# Mutating a nanobody against a Spirochaetota recombinase

The nanobody covers a mostly helical surface on its target, a recombinase from Spirochaetota. One stretch of this surface is rich in charged and polar side chains, and another presents a hydrophobic patch of leucine, alanine, tyrosine and valine. All structures and outcomes here are predictions from a structural model, plausible but untested by experiment.

Target sequence: MKICSVASMPSAREKALKAFQRLRRYQCSDGNGIVRCISCGVSIEAKRCDGGHYEGRSNRATELENDNVWGQCKRCNGPLGGNTIAYRNRLIARIGLDRVERVEHMALAYRGDESALQLLSEVDAHRVKTKRTNKEYEQLAKAYTVLANQLAKEKCID

Starting nanobody: QVQLVESGGGLVQAGGSLRLSCAASRRGFFLMSMAWFRQAPGKEREFVAKILNVLDTTTYGDSVKGRFTISRDKGKNTVYLQMDSLKPEDTAVYYCAARNVEYTSVSSKTFAYWGQGTQVTVSS

The predicted pose of the binder on its target:
Amino acid sequence: MKICSVASMPSAREKALKAFQRLRRYQCSDGNGIVRCISCGVSIEAKRCDGGHYEGRSNRATELENDNVWGQCKRCNGPLGGNTIAYRNRLIARIGLDRVERVEHMALAYRGDESALQLLSEVDAHRVKTKRTNKEYEQLAKAYTVLANQLAKEKCID
Amino acid sequence: QVQLVESGGGLVQAGGSLRLSCAASRRGFFLMSMAWFRQAPGKEREFVAKILNVLDTTTYGDSVKGRFTISRDKGKNTVYLQMDSLKPEDTAVYYCAARNVEYTSVSSKTFAYWGQGTQVTVSS
Repeated sequence: MKICSVASMPSAREKALKAFQRLRRYQCSDGNGIVRCISCGVSIEAKRCDGGHYEGRSNRATELENDNVWGQCKRCNGPLGGNTIAYRNRLIARIGLDRVERVEHMALAYRGDESALQLLSEVDAHRVKTKRTNKEYEQLAKAYTVLANQLAKEKCID
Repeated sequence: QVQLVESGGGLVQAGGSLRLSCAASRRGFFLMSMAWFRQAPGKEREFVAKILNVLDTTTYGDSVKGRFTISRDKGKNTVYLQMDSLKPEDTAVYYCAARNVEYTSVSSKTFAYWGQGTQVTVSS
């Protein structure tokens, strides 16, 4: 019994990630729908760029963190492997060292680093220790989609 | 960084009404939900009401259901708590709280941002 109906329904998590990355691209854009790549600074249309994760998207503690996902050109996100050094430098310039370190500590704590866990606020530690439910992912996906659609209309993106 | 500023607290007679406001400054952050908590002297902080910003879904604590209404101003980052049929037991410092993620839980530990609080006193 092998039915290759491969295109199974996306998981609730994948729906939320896709919606969040779309929202982040639009939030990163100016009034004309143009994003400056977080890594290299090149100007890109929001609908043509990626929502690139600084800490990798497999890390569930940081997967839906605003400070972890920014507009990124496809070259930096793909062939340049995320262009992480440039990402970090420009992210620090944009949001400050403390907020970047918060994201890094959350990612490390999720991977089992106890010293990083001790540096987190109670709220962030709770995020690291608590898996999202499918119901929570579904609610997030709906909210992100509504917000992205509103921004797209405001900025004439779609 | 998000700043939450409450207003509208005061002294009111039992059976009366008050409307609290909470204004949020959103600098580079999206707030997924906003909530009200309260804390009476010597008691633990208690969940009062929550609204999910873009979906406008509301949740209420059992002790206030039917008497309090949470709402928000579309187009502004302002949340309101309409408190009707107030009782002396409603006397507390009321705190506005917010988070940029969503949880089924309404534990105060899930809210990252907090206002300074506003006093509500309900006299007999």

Residues are numbered sequentially along each chain, not by an antibody scheme. At the start, nanobody Phe30 and Met32 in CDR1 and Val54 in CDR2 cover the hydrophobic patch, while CDR3 reaches target Glu122, Val123, His126, Arg127, Glu136 and Leu140. Every mutation is in the nanobody. Each mutant is made from, and compared with, the best design so far, called the working design.

## Arginine in place of Thr104

Thr104 in CDR3 hydrogen-bonds to target Glu136 through both backbone and side chain. With the working design as the baseline, arginine sharply lowers predicted affinity and is not kept. No reliable pose emerges. Despite its complementary charge, arginine may be too long for this close pairing.

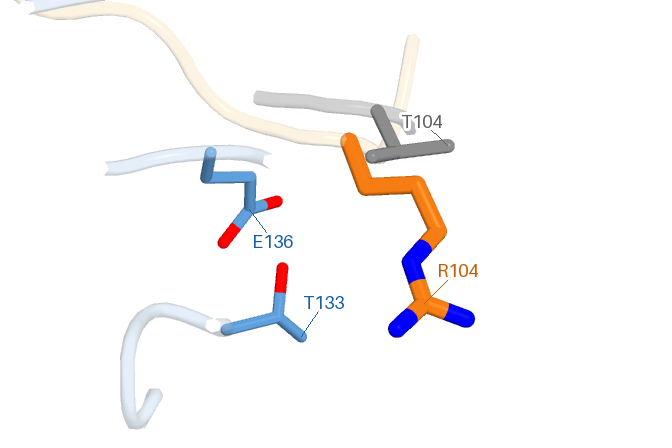
Arginine in place of Thr104 near target Thr133 and Glu136, with the old side chain gray, the new one orange and target residues blue. Only one of the repeated predictions is pictured each time, with dashes for its possible hydrogen bonds; the text goes by what most predictions agree on, which may be fewer bonds.

## Glutamine in place of Phe111

Phe111 in CDR3 only grazes target Val123. Glutamine greatly weakens predicted binding and is dropped. The mutant cannot be placed with confidence. So slight a contact does not explain this, but the ring may support the loop's shape.

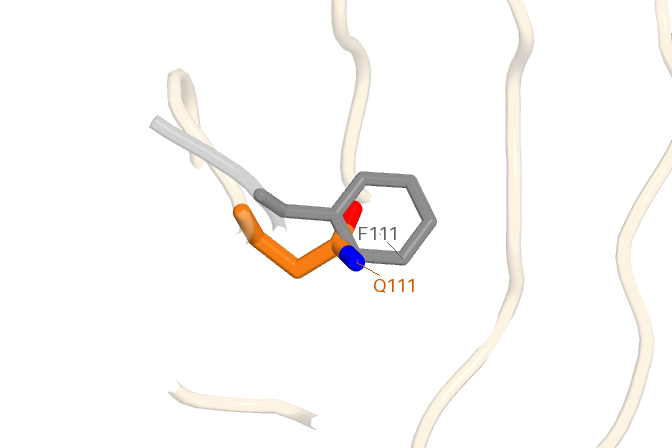
Glutamine in place of Phe111, with no target residue close enough to draw.

## Aspartate in place of Phe29

Phe29 in CDR1 has no consistent target contact. Following the mutation, the nanobody is predicted to bind about as strongly as before, and Phe29 stays. Asp29 brushes target Gln27, and CDR3 exchanges some contacts for others. Position 29 seems peripheral.

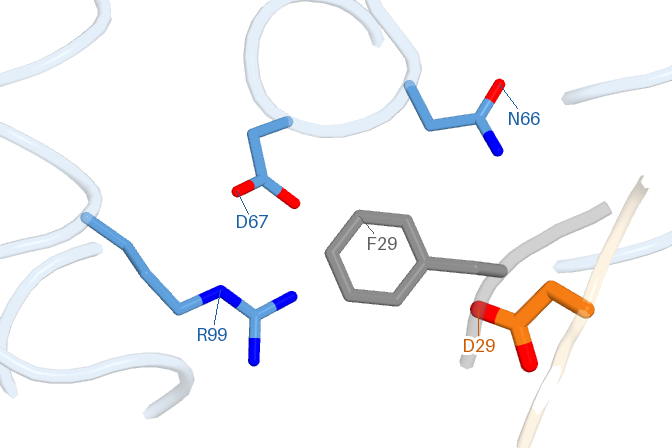
Aspartate in place of Phe29, with target Asn66, Asp67 and Arg99.

## Valine in place of Thr110

Thr110 in CDR3 lightly touches target Val123 and His126. Against the working design, valine lowers computed affinity by a wide margin and is discarded. It yields no dependable pose. The two side chains are nearly the same shape, which suggests that the hydroxyl matters, perhaps to loop conformation.

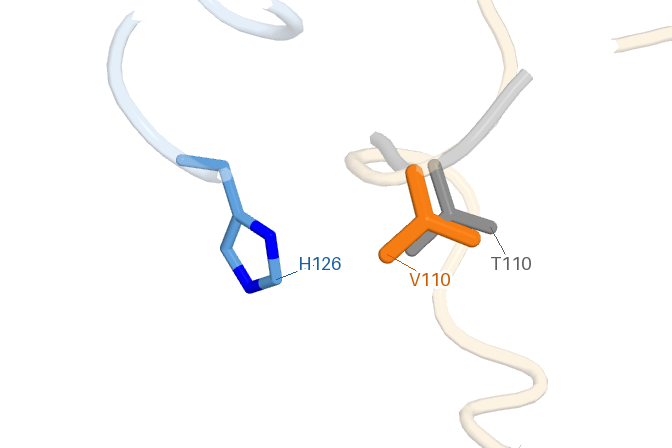
Valine in place of Thr110, beside target His126.

## Valine in place of Met32, methionine in place of Val54, arginine in place of Thr110

Met32 rests against target Leu140, Ala143 and Tyr144, and Val54 against target Val146 and Leu147. Thr110 skims target Val123 and His126. Together the mutations severely weaken modelled binding, and none is kept. No convincing complex forms. Reshaped hydrophobic contacts or a positive charge near target Arg127 could be responsible.

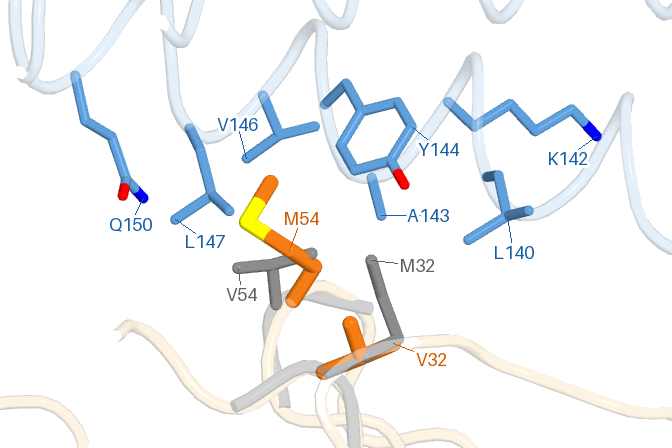
Valine in place of Met32 and methionine in place of Val54, laid onto the earlier pose near target Leu140, Ala143, Tyr144, Val146 and Leu147.

## Aspartate in place of Tyr103, isoleucine in place of Ala112

In CDR3, Tyr103 lies against target His126 and Arg127, hydrogen-bonding to the latter, and Ala112 meets target Val123. Following these mutations, the nanobody is expected to bind far more weakly, so both are dropped. The pose is unresolved. Losing the ring or adding bulk at 112 may each contribute.

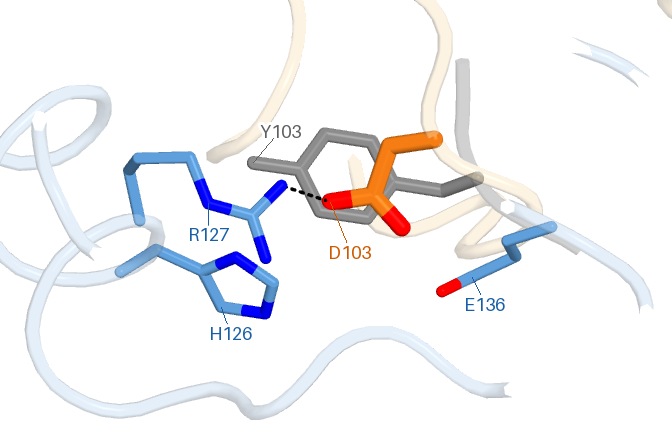
Aspartate in place of Tyr103, with target His126, Arg127 and Glu136.

## Tyrosine in place of Phe29, aspartate in place of Leu55, alanine in place of Tyr103

Phe29 has no stable partner, Leu55 in CDR2 grazes target Gln139, Lys142, Ala143 and Val146, and Tyr103 engages target His126 and Arg127. Relative to the working design, the combination greatly lowers predicted affinity and is set aside. No trustworthy pose appears. Lost packing surface at 55 and 103 is a plausible cause.

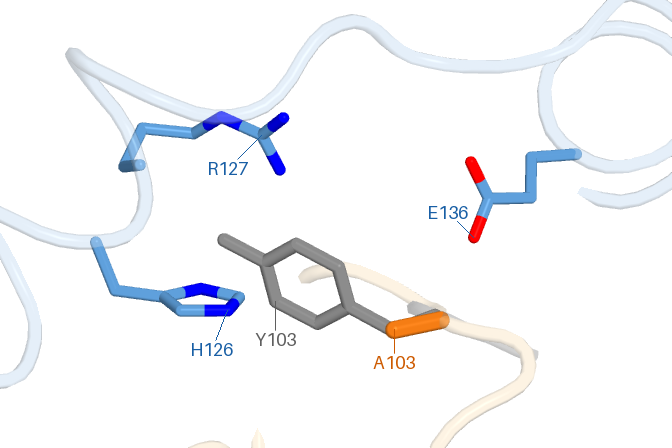
Alanine in place of Tyr103, with target His126, Arg127 and Glu136.

## Isoleucine in place of Leu52, glycine in place of Glu102, arginine in place of Lys109

Leu52 in CDR2 just reaches target Gln139. In CDR3, Glu102 lies against target Leu140, and Lys109 forms a salt bridge with target Glu122. The mutations improve predicted binding, and all three enter the working design.

Ile52 now packs against target Gln139. Gly102 lightly contacts target Arg127, Arg132, Glu136 and Leu140, while Arg109 gives up the salt bridge and brushes target Val123 and His126. Nanobody Leu31 gains contact with target Leu147, though nanobody Met32, Val54 and Tyr103 each lose some packing. Removing a carboxylate from beside a leucine may help, but no mutation can be credited alone.

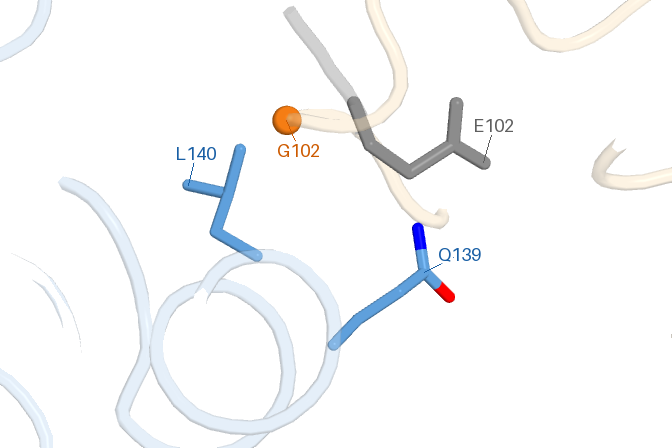
Glycine in place of Glu102, with target Gln139 and Leu140.

## Alanine in place of Leu31, serine in place of Leu55, leucine in place of Phe111

Leu31 in CDR1 covers target Ala143 and Leu147, Leu55 now rests on target Lys142 and Ala143, and Phe111 grazes target Val123. Following the mutations, the nanobody is predicted to bind much more weakly, and the working design stands. The mutant has no well-defined pose. Smaller side chains probably cover the hydrophobic patch poorly, and the loss of the ring at 111 may also count.

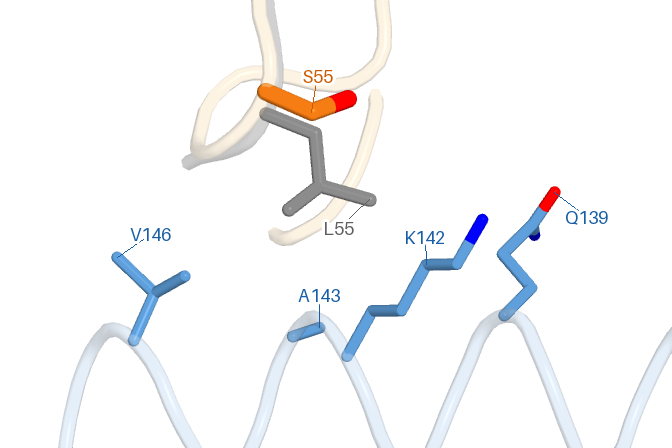
Serine in place of Leu55, laid onto the earlier pose beside target Gln139, Lys142, Ala143 and Val146.

## Aspartate in place of Asn100

Asn100 in CDR3 makes no lasting target contact. With the working design as the baseline, aspartate raises predicted affinity and is carried forward.

Asp100 hydrogen-bonds to target Asn66, and the pose shifts. The Gly102 backbone bonds to target Arg132, Tyr103 bonds to target Glu65, and Val54 regains target Leu147, while Thr104 loses its backbone bond to target Glu136. A carboxylate is a good acceptor for an amide, but the gain may come from the whole rearrangement.

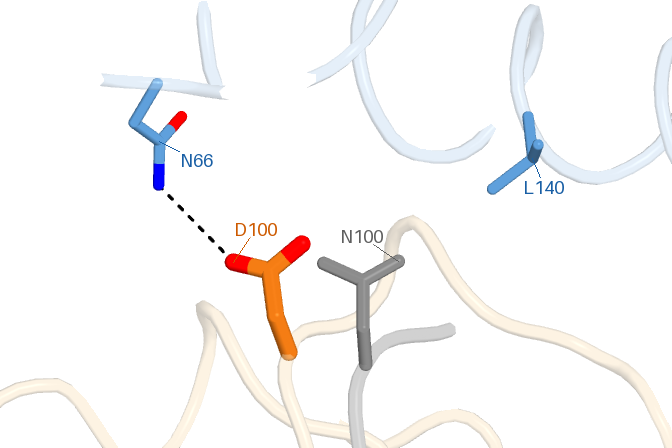
Aspartate in place of Asn100, with target Asn66 and Leu140.

## Glycine in place of Asp100

Asp100 hydrogen-bonds to target Asn66. Glycine greatly weakens computed binding, so aspartate stays. Gly100 has no steady partner, and nanobody Tyr103, Ser107 and Thr110 lose their hydrogen bonds to target Glu65, His126 and Arg127, respectively. These scattered losses suggest that aspartate helps organize CDR3 and glycine loosens it.

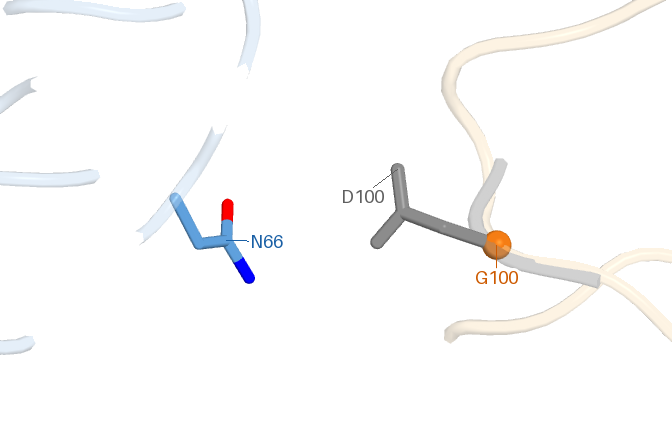
Glycine in place of Asp100, beside target Asn66.

## Glutamine in place of Arg99, leucine in place of Val101

In CDR3, Arg99 skims target Arg127, and Val101 only just reaches target Leu140, Ala143 and Tyr144. Following both mutations, the nanobody is predicted to bind more strongly, and this mutant becomes the working design.

Leu101 packs against the residues valine only grazed, while Gln99 remains in light contact with target Arg127. Tyr103 settles against target Glu65 and bonds to target Arg102, and Arg109 bonds to target His126. Nanobody Asp100 and Ser107 lose their hydrogen bonds, so the link to target Asn66 appears dispensable. Leucine's longer reach is a likely contributor, although its effect is not separated from glutamine's.

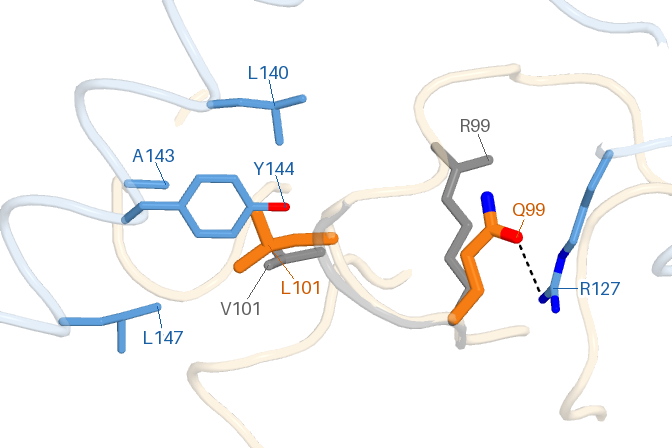
Glutamine in place of Arg99 and leucine in place of Val101, with target Arg127, Leu140, Ala143, Tyr144 and Leu147.

## Serine in place of Tyr103, glutamate in place of Arg109

Tyr103 bonds to target Glu65 and Arg102 and leans on target Arg127, while Arg109 bonds to and rests against target His126. Compared with the working design, the pair steeply lowers modelled affinity and is rejected.

The pose shifts, the Ser103 backbone bonds to target Gln139, and Glu109 finds no stable contact. Gly102 loses its bond to target Arg132. Serine probably cannot span the distance tyrosine does, and the charge reversal may add to the loss.

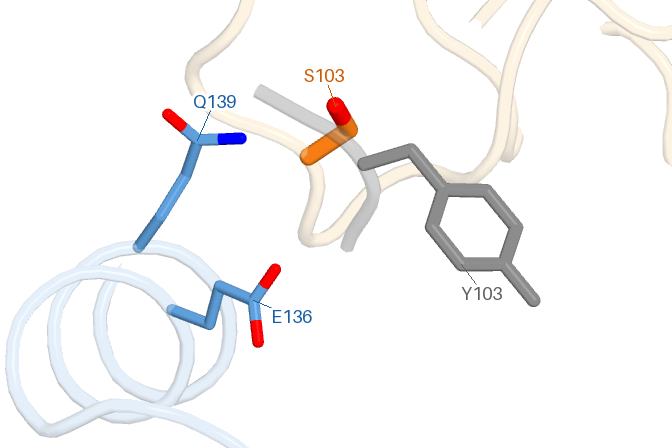
Serine in place of Tyr103, with the old nanobody laid onto the new pose near target Glu136 and Gln139.

## Serine in place of Thr104, leucine in place of Phe111

Thr104 bonds to target Glu136 and packs against it and target Leu140. Phe111 brushes target Val123 and Arg127. The mutations greatly weaken predicted binding, and neither is kept.

Ser104 bonds to target Glu136 and Gln139 and still meets target Leu140, while Leu111 grazes target Val123. Nanobody Met32 gains packing, but Leu31 loses target Leu147 and Tyr103 loses target Arg102. The local contacts do not explain so large a drop. Every mutant replacing Phe111 fares badly, consistent with a structural role for its ring.

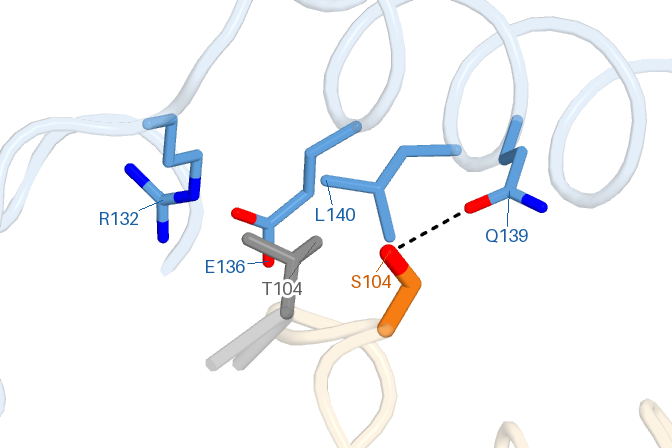
Serine in place of Thr104, with target Arg132, Glu136, Gln139 and Leu140.

## Leucine in place of Phe30, valine in place of Leu55, histidine in place of Tyr103

Phe30 now only brushes target Leu147, Leu55 covers target Lys142 and Ala143, and Tyr103 links target Glu65 and Arg102. Following these mutations, the nanobody is expected to bind far more weakly, and the working design is unchanged.

Leu30 grazes target Leu147 and Gln150, and Val55 meets target Ala143 and Val146. His103 lies against target Val123 and Arg127 without tyrosine's hydrogen bonds, and nanobody Arg109 and Thr110 lose theirs too. Histidine may be too short to sustain this network, though the other mutations could share the blame.

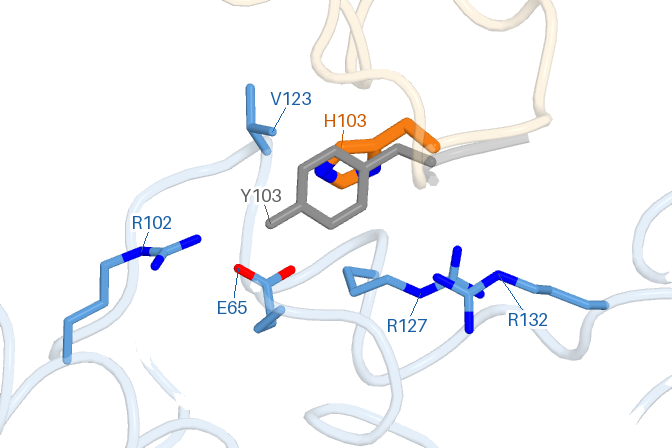
Histidine in place of Tyr103, with target Glu65, Arg102, Val123, Arg127 and Arg132.

## Glutamine in place of Gly102

Gly102 bonds through its backbone to target Arg132. With the working design as the baseline, glutamine sharply lowers predicted affinity and is not adopted.

Gln102 hydrogen-bonds to target Glu65 and Arg132, but Tyr103 leaves target Glu65 and Arg102 for target Val123. The added side chain seems to displace its neighbor, costing more than its own bonds return.

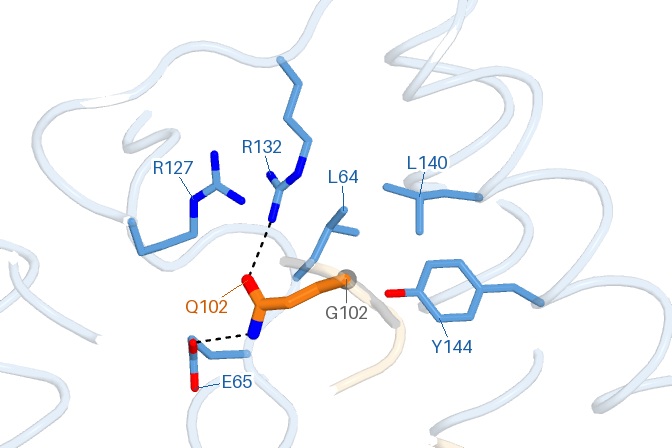
Glutamine in place of Gly102, with target residues including Glu65, Arg127, Arg132 and Leu140.

## The final design

The best design has isoleucine in place of Leu52, glutamine in place of Arg99, aspartate in place of Asn100, leucine in place of Val101, glycine in place of Glu102 and arginine in place of Lys109. It is predicted to bind far better than the starting nanobody, and its interface is modelled with confidence.

Final nanobody: QVQLVESGGGLVQAGGSLRLSCAASRRGFFLMSMAWFRQAPGKEREFVAKIINVLDTTTYGDSVKGRFTISRDKGKNTVYLQMDSLKPEDTAVYYCAAQDLGYTSVSSRTFAYWGQGTQVTVSS

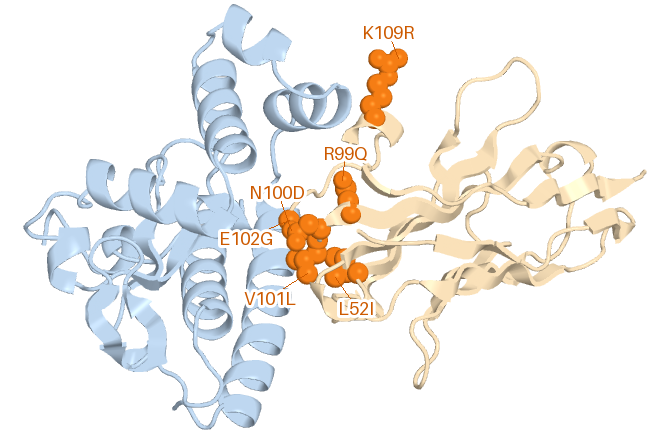
The final complex, with the target pale blue, the nanobody pale orange and side chains that differ from the start as orange spheres.

## What this target wants from a binder

The predictions favor aliphatic side chains along the target helix from Gln139 to Leu147. Nanobody Leu31, Ile52, Val54, Leu55 and Leu101 provide this cover, with leucine at 101 reaching the hydrophobic patch better than valine.

On the polar surface, they favor tyrosine at nanobody position 103, linking target Glu65 and Arg102, with glycine at 102 leaving it room and bonding to target Arg132. Thr104 supplies a hydroxyl for target Glu136, Ser105 rests on target Thr130, and nanobody Arg109 and Thr110 engage target His126 and Arg127. Nanobody Asp100 and Phe111 are favored despite little direct contact, possibly because they shape CDR3.

The predictions disfavor glycine at nanobody position 100, glutamine at 102, arginine at 104, valine at 110 and glutamine at 111. They also argue against shrinking the contacting leucines or replacing Tyr103, although that evidence comes only from combined mutations.